# Shaping a minibinder for an ANTAR domain-containing protein

A lone tyrosine marks one end of a mostly helical site on the target, an ANTAR domain-containing protein from Mycolicibacterium. The rest of the site mixes hydrophobic, polar and charged side chains.

The target sequence, which may be one domain of the protein: MSIEAGEKNLIEESMSSAYRLAVTEAVREIAEQRAVIEQAKGMLMFIYGIDADAAFDLLRWQSQQHNVKLRLIAEQITKDMAELARTTPLKSRITNDRLLLTAHQRITAVADRQRDGQSKTGT

The starting minibinder, 71 residues long: SKKLMKKFAIDVAKQLEKLGLEDLAEEFLEDFNEYLDDDDDDDDDDAEEFFFDFFFDLSPEQFEKLAEALQ

The two are predicted to dock like this:
């Protein structure tokens, strides 16, 4: 009576173990694809002054137009923008540097705390 | 392979139902079955895009919960 049930259970456990490993790898890969696409969206948002939805639509349009996986488009854009940034003269980055280095001043709660701390220490 | 792809889709729908997202699970399965019924001899590229499109539209919270449930 339970021989066939026990054999089915062993087969299901073996397939479940191999399947679970495959699912874990697939989930990890999907999460990485989401991450790189978000990176490319951020770059497009800066370059073109567009929001996240429009940046995603641009990526999808390029993917569909050229029949290339969305992940590969996003990876290439990220690579190209990094290379462009490395070859851009230092002078053209001064504004971006200032924005980065002073961002803490534009966060209201942080700016208030740091202003209080400077007053206390800047006698 | 198509066999693993079908099992993965069924598991996604099952986990969505457990998370209380039954309408989304039904729509996902309907979309998946429609994808399978198309002539899809280029299925590897289209399959990745099908699943990615679905997972990308999830909110960060939904994706985190679904990803954890699938593992």
């Amino acid at each position: 009576m339970s021989i066939e049930a026990g054999e089915k259970n062993l087969i299901e456990e073996s397939m479940s173990s191999a399947y679970r490993l495959a699912v874990t790898e697939a989930v990890r890969e999907i999460a990485e694809q989401r991450a790189v696409i978000e990176q490319a969206k951020g770059m497009l948002m800066f370059i073109y002054g567009i929001d996240a939805d429009a940046a995603f639509d641009l990526l999808r349009w390029q993917s569909q137009q050229h029949n290339v996986k969305l992940r590969l488009i996003a990876e290439q854009i990220t690579k190209d923008m990094a290379e462009l940034a490395r070859t851009t003269p230092l002078k053209s980055r001064i504004t971006n540097d200032r924005l980065l280095l002073t961002a803490h001043q534009r966060i209201t709660a942080v700016a208030d705390r740091q202003r209080d701390g400077q007053s206390k220490t800047g006698t | 392979s198509k066999k693993l792809m079908k099992k993965f889709a069924i598991d996604v729908a099952k986990q969505l139902e457990k998370l209380g997202l039954e309408d989304l699970a039904e729509e996902f399965l309907e979309d998946f079955n429609e994808y399978l019924d198309d002539d899809d001899d280029d299925d590897d590229d289209d399959a990745e895009e099908f699943f990615f499109d679905f997972f990308f539209d999830l909110s960060p919270e939904q994706f985190e919960k679904l990803a954890e449930a699938l593992q």

All structures and binding outcomes here are predicted by computation, and none has been measured. Each round makes substitutions in the reference, the best design so far. The first reference is the starting design, which the model cannot place on the target with confidence.

## 1. What does L to Y at position 58 do?

The variant ranks lower, and the starting design remains the reference. The substitution puts an aromatic ring with a hydroxyl into a binder loop. Neither design has a reliable placement, so there are no contacts to explain the difference.

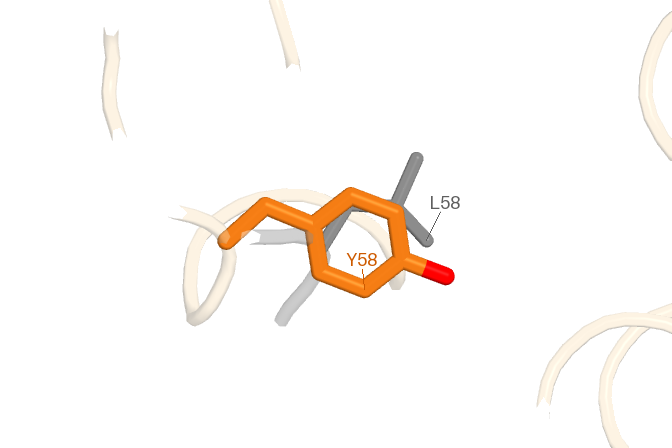
L to Y at binder position 58, with the old side chain gray and the new one orange; target residues, blue in the close-ups, are too distant to appear here. Only one of the repeated predictions is pictured each time, with dashes for its possible hydrogen bonds; the description keeps to bonds found in a majority of the models.

## 2. How does D to F at position 53 fare?

Computed binding goes up, and F53 is carried forward. The binder now adopts a definite pose, in which this helix 3 residue lies against the target's F56, R60 and L70. An aromatic ring, a leucine and the hydrocarbon stem of an arginine probably suit a nonpolar partner better than a carboxylate, which is costly to remove from water.

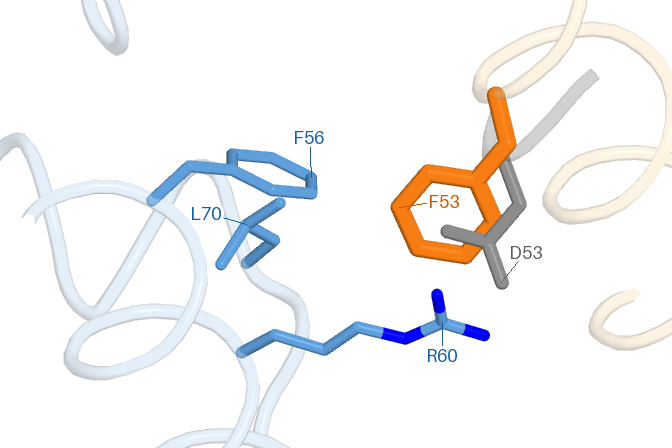
D to F at binder position 53, with target F56, R60 and L70.

## 3. What follows from F to E at position 8, D to M at 11 and F to W at 63?

The result is a poorer predicted binder and is set aside. In the reference, binder F8 touches target Y19 and V23, while its backbone and the nearby D11 both hydrogen-bond to Y19. On helix 4, binder F63 rests against target I30, A31 and R34.

The variant has no dependable pose. A charge on a nonpolar patch, a lost hydrogen bond or an oversized ring could each be responsible.

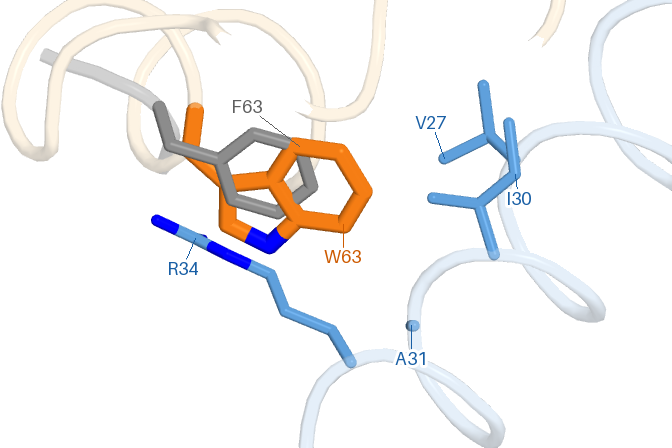
F to W at binder position 63, with target V27, I30, A31 and R34.

## 4. What comes of L to I at position 4 with F to A at 56?

This pair makes a far better predicted binder and enters the reference. Binder position 4, on helix 1, touches target Y19 before and after. The binder's F56, on helix 3, meets target R34, I37, E38, K41 and F56, whereas alanine touches only the hydrophobic I37 and F56.

Elsewhere, binder E49 gains a contact with target K69 and a hydrogen bond to the backbone of target L70, and binder F52 reaches target R34. Removing the ring may let helix 3 sit more snugly, although neither substitution is tested alone.

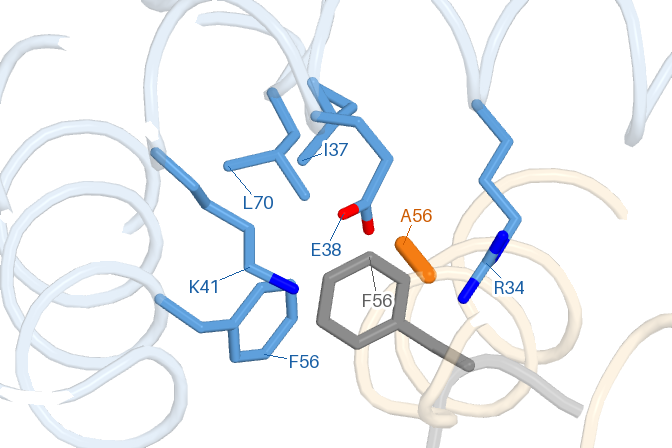
F to A at binder position 56, with target R34, I37, E38, K41, F56 and L70.

## 5. What about F to Y at position 53, A to L at 56 and L to R at 70?

Computed binding goes down sharply, so the reference stands. There, binder F53 contacts target R60 and L70, binder A56 sits against target I37 and F56, and the binder's own L70, on helix 4, grazes target V23 and V27.

The model can no longer settle on a placement. Renewed bulk at position 56 is a plausible cause, but the added hydroxyl and charge near hydrophobic surfaces may also matter.

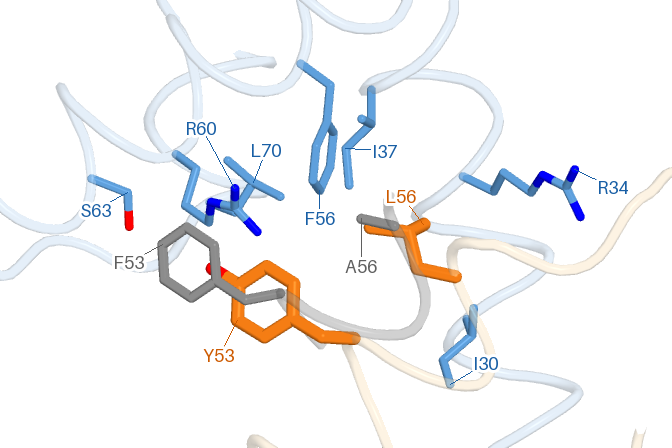
A to L at binder position 56 and F to Y at 53, with target residues including I37, F56, R60 and L70.

## 6. What does F to L at position 63 do?

It is predicted to be severely damaging, and F63 stays. The binder's phenylalanine covers target I30, A31 and R34, but with leucine the whole pose becomes uncertain. Since both are hydrophobic, shape seems to count: a flat ring may fill the space over the small A31 and lie along R34. The result with tryptophan in round 3 fits a specific size requirement, though other substitutions accompany it.

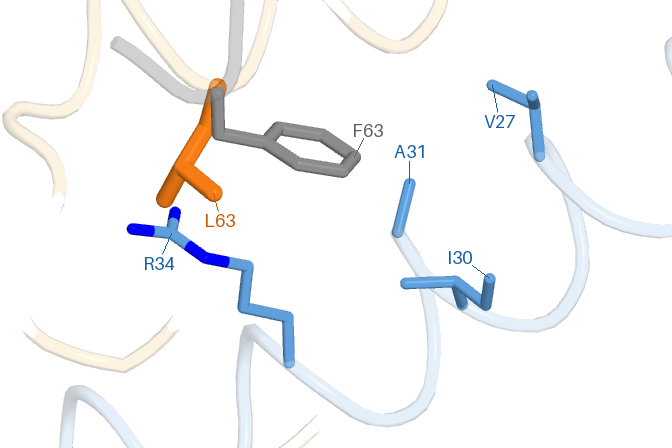
F to L at binder position 63, with the variant laid onto the earlier pose beside target V27, I30, A31 and R34.

## 7. How does D to G at position 57 fare?

The variant is more likely to bind, by the model, and becomes the reference. Binder D57, at the end of helix 3, touches target F56 and forms a salt bridge with target R60, but it also lies near the negative charge of target D53. Glycine only brushes F56, and a salt bridge between binder D45 and target K69 disappears too.

Relief from repulsion may outweigh those losses. Glycine's backbone freedom could also help the helix turn into the following loop.

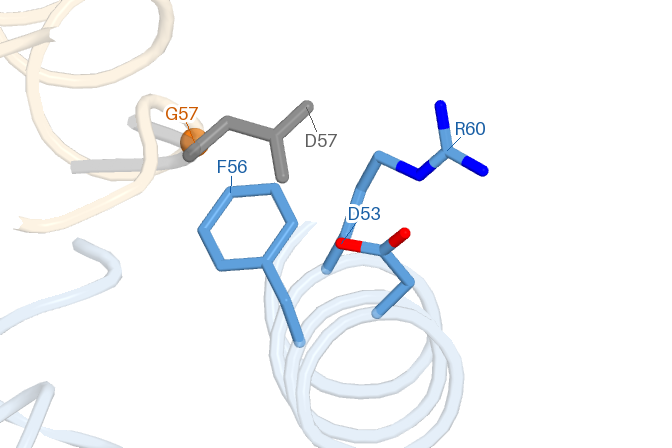
D to G at binder position 57, with target D53, F56 and R60.

## 8. What happens with K to R at position 7?

Computed binding holds about level, and the reference keeps K7. Either side chain lies against target Y19 from helix 1. Both are long and positively charged, so they probably offer the ring much the same surface.

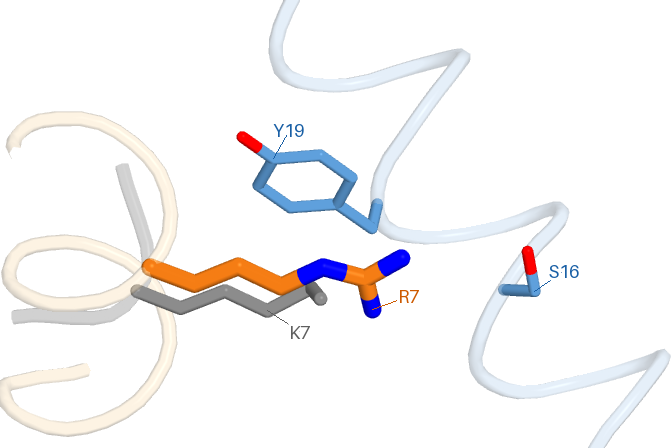
K to R at binder position 7, with target S16 and Y19.

## 9. What if K to R at position 7 comes with E to K at 30?

The pair is predicted to be tolerated, without a gain, and is not kept. Binder R7 again preserves the contact with target Y19. Binder position 30, on helix 2, has no lasting contact with the target in either form, which may be why reversing its charge matters little.

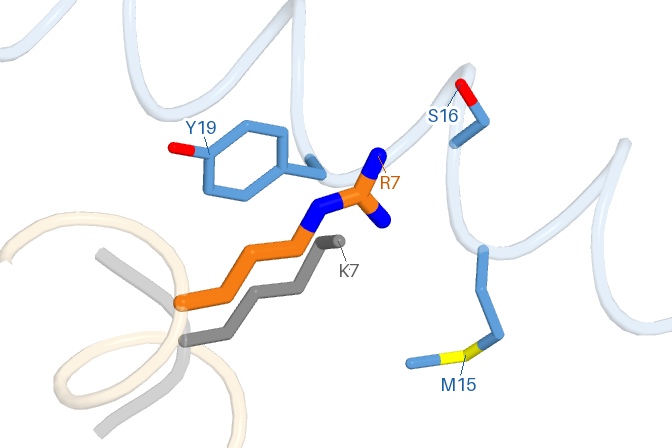
K to R at binder position 7, with target M15, S16 and Y19.

## 10. What comes of I to F at position 4, K to R at 7 and E to K at 17?

The variant ranks about level with the reference, which is unchanged. Binder I4 touches only target Y19, while phenylalanine also reaches A22 and V23. Binder R7 stays on Y19, and position 17 of helix 1 makes no consistent contact before or after. The broader footprint brings no evident benefit in this combination.

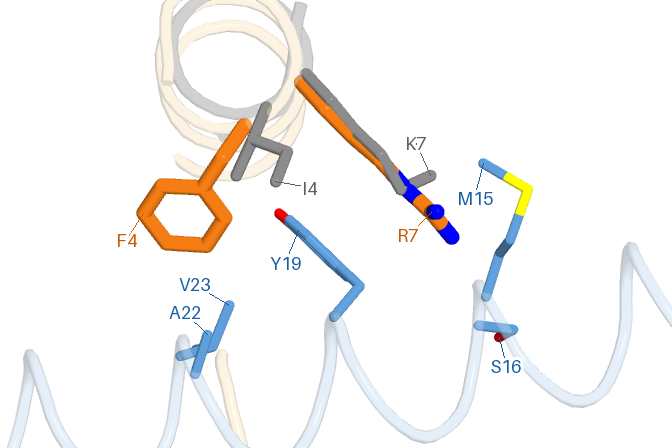
I to F at binder position 4 and K to R at 7, with target M15, S16, Y19, A22 and V23.

## 11. How do I to V at position 4 and A to L at 56 fare?

They give a far poorer predicted binder and are discarded. Binder V4 retains the contact with target Y19. Binder L56 adds target R34 to alanine's partners, I37 and F56, and binder F53 picks up target F56.

However, binder E49 loses both target K69 and its hydrogen bond to the backbone of target L70, and binder F52 also parts from that leucine. The E49 contacts are those gained when position 56 shrinks in round 4. This suggests that bulk here props helix 3 away from the target, although position 56 never changes alone.

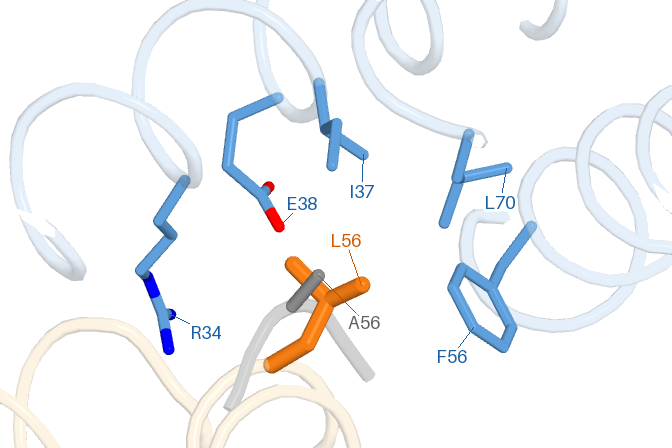
A to L at binder position 56, with target R34, I37, E38, F56 and L70.

## 12. What follows from F to Y at position 8, E to R at 49 and F to Y at 52?

By the model, this variant is less likely to bind, so the reference holds. Binder Y8 still touches target V23 but lacks the backbone hydrogen bond to Y19. Binder R49 gives up glutamate's contacts with target K69 and L70, perhaps because it is repelled by the lysine and cannot accept a hydrogen bond as glutamate does. Binder Y52 keeps target I30, Q33 and L70, trades R34 and I37 for E29, and hydrogen-bonds to Q33.

The pose shifts as well. Binder K7 and D11 leave target Y19, binder M5 meets it, and binder I4 reaches target E12 and M15. The new contacts apparently fail to compensate, but no single substitution can be blamed.

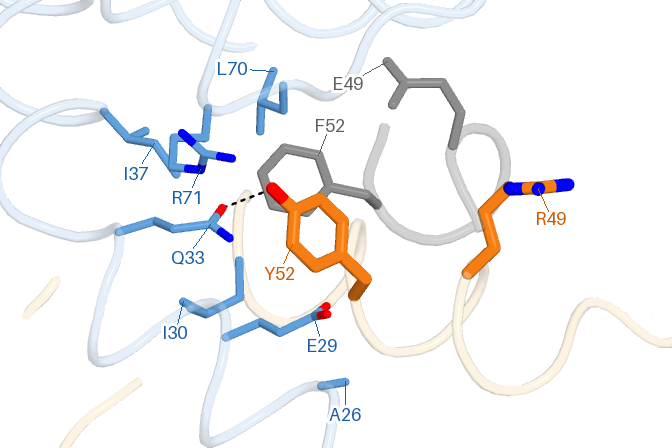
F to Y at binder position 52 and E to R at 49, with target residues including E29, I30, Q33, I37 and L70.

## 13. What about M to N at position 5, F to L at 52 and F to V at 53?

Together they are predicted to be advantageous, and all three are carried forward. Binder position 5 has no persistent target contact either way. Binder F52 spans target I30, Q33, R34, I37 and L70, of which leucine keeps Q33 and I37. Binder F53 touches target R60, Q64 and L70, of which valine keeps R60.

The salt bridge from binder D45 to target K69 also returns. Smaller nonpolar side chains may seat helix 3 better despite touching less, though the separate contributions are unknown.

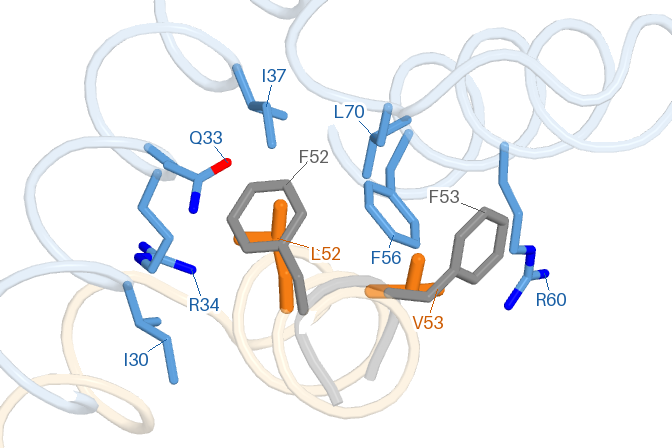
F to L at binder position 52 and F to V at 53, with target residues including Q33, I37, R60 and L70.

## 14. What does I to F at position 4 do alone?

Computed binding is about the same, and I4 stays. Phenylalanine contacts target A26 and I30 in place of Y19. Binder K3 and F8 also reach A26, and K3 forms a salt bridge with target E29. In exchange, binder F8 loses its backbone hydrogen bond to target Y19, and binder F63 loses target I30. Gains and losses appear to cancel.

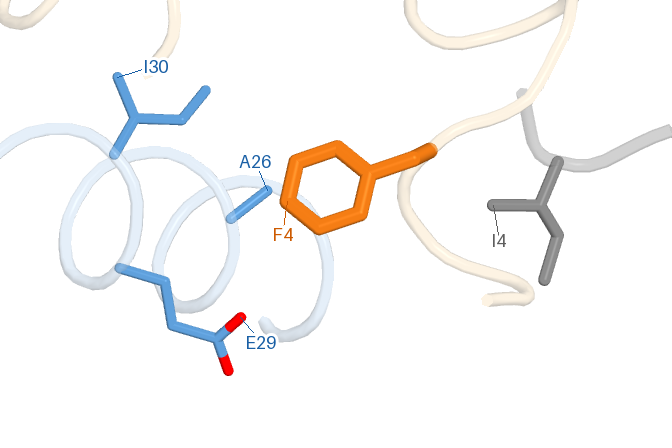
I to F at binder position 4, with the old binder laid onto the new pose beside target A26, E29 and I30.

## 15. How does K to R at position 7 fare in the current reference?

The variant is neither a better nor a poorer predicted binder, and K7 remains. As in round 8, both side chains rest against target Y19, which seems to accept either.

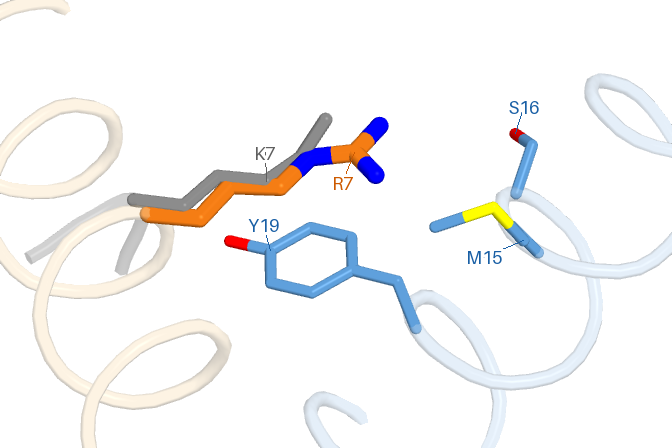
K to R at binder position 7, beside target M15, S16 and Y19.

## 16. What happens with F to K at position 8?

The variant ranks far lower and is dropped. Binder F8 lies on target V23 and hydrogen-bonds through its backbone to Y19, whereas the lysine variant cannot be placed reliably. Lysine has the same backbone groups, so the likely problem is exchanging a hydrophobic ring for a charge beside V23. Glutamate in round 3 fits this reading.

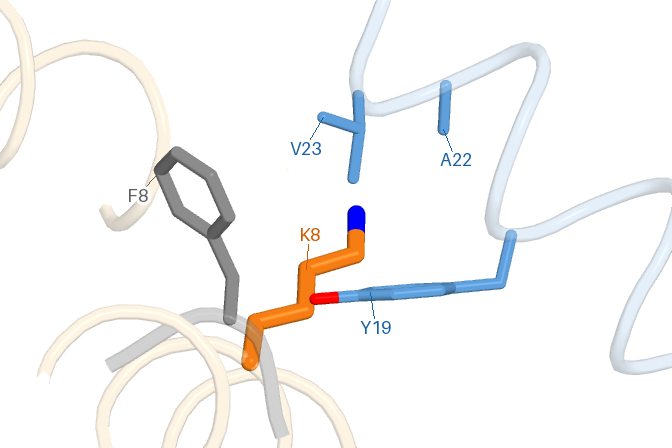
F to K at binder position 8, with the variant laid onto the earlier pose beside target Y19, A22 and V23.

## The final design

The best design comes from round 13. It ranks far higher than the start and has a confidently predicted interface. It carries L to I at position 4, M to N at 5, F to L at 52, D to V at 53, F to A at 56 and D to G at 57.

Its sequence: SKKINKKFAIDVAKQLEKLGLEDLAEEFLEDFNEYLDDDDDDDDDDAEEFFLVFFAGLSPEQFEKLAEALQ

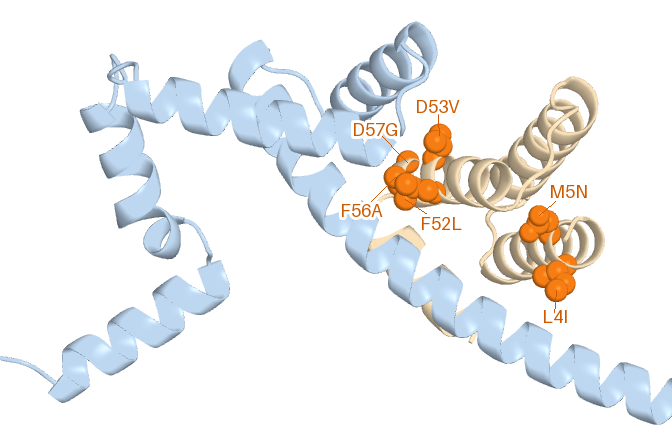
The final complex, with the target pale blue, the binder pale orange and side chains that differ from the start as orange spheres.

## What this target wants from a binder

Around target Y19 and V23, the predictions favor a helix with phenylalanine at binder position 8, supported by D11 as a hydrogen-bond partner for Y19. Binder position 4 accepts isoleucine or phenylalanine, and position 7 lysine or arginine.

Over target I30, A31 and R34, they favor phenylalanine at binder position 63. In the final model, the backbones of binder F55 and L58 also hydrogen-bond to R34, while F55 touches target I30 and binder Q71 touches target V27.

Along binder helix 3, the favored designs have compact side chains: leucine at 52 against target Q33 and I37, valine at 53 against target R60, alanine at 56 against target I37 and F56, and glycine at 57. The binder's acidic D45 and E49 engage target K69 and the backbone of L70.

The predictions argue against a charge at binder position 8, leucine at 63 and an acid at 57 near target D53. Less directly, because the evidence comes from combined substitutions, they also disfavor bulk at binder position 56 and a positive charge at 49.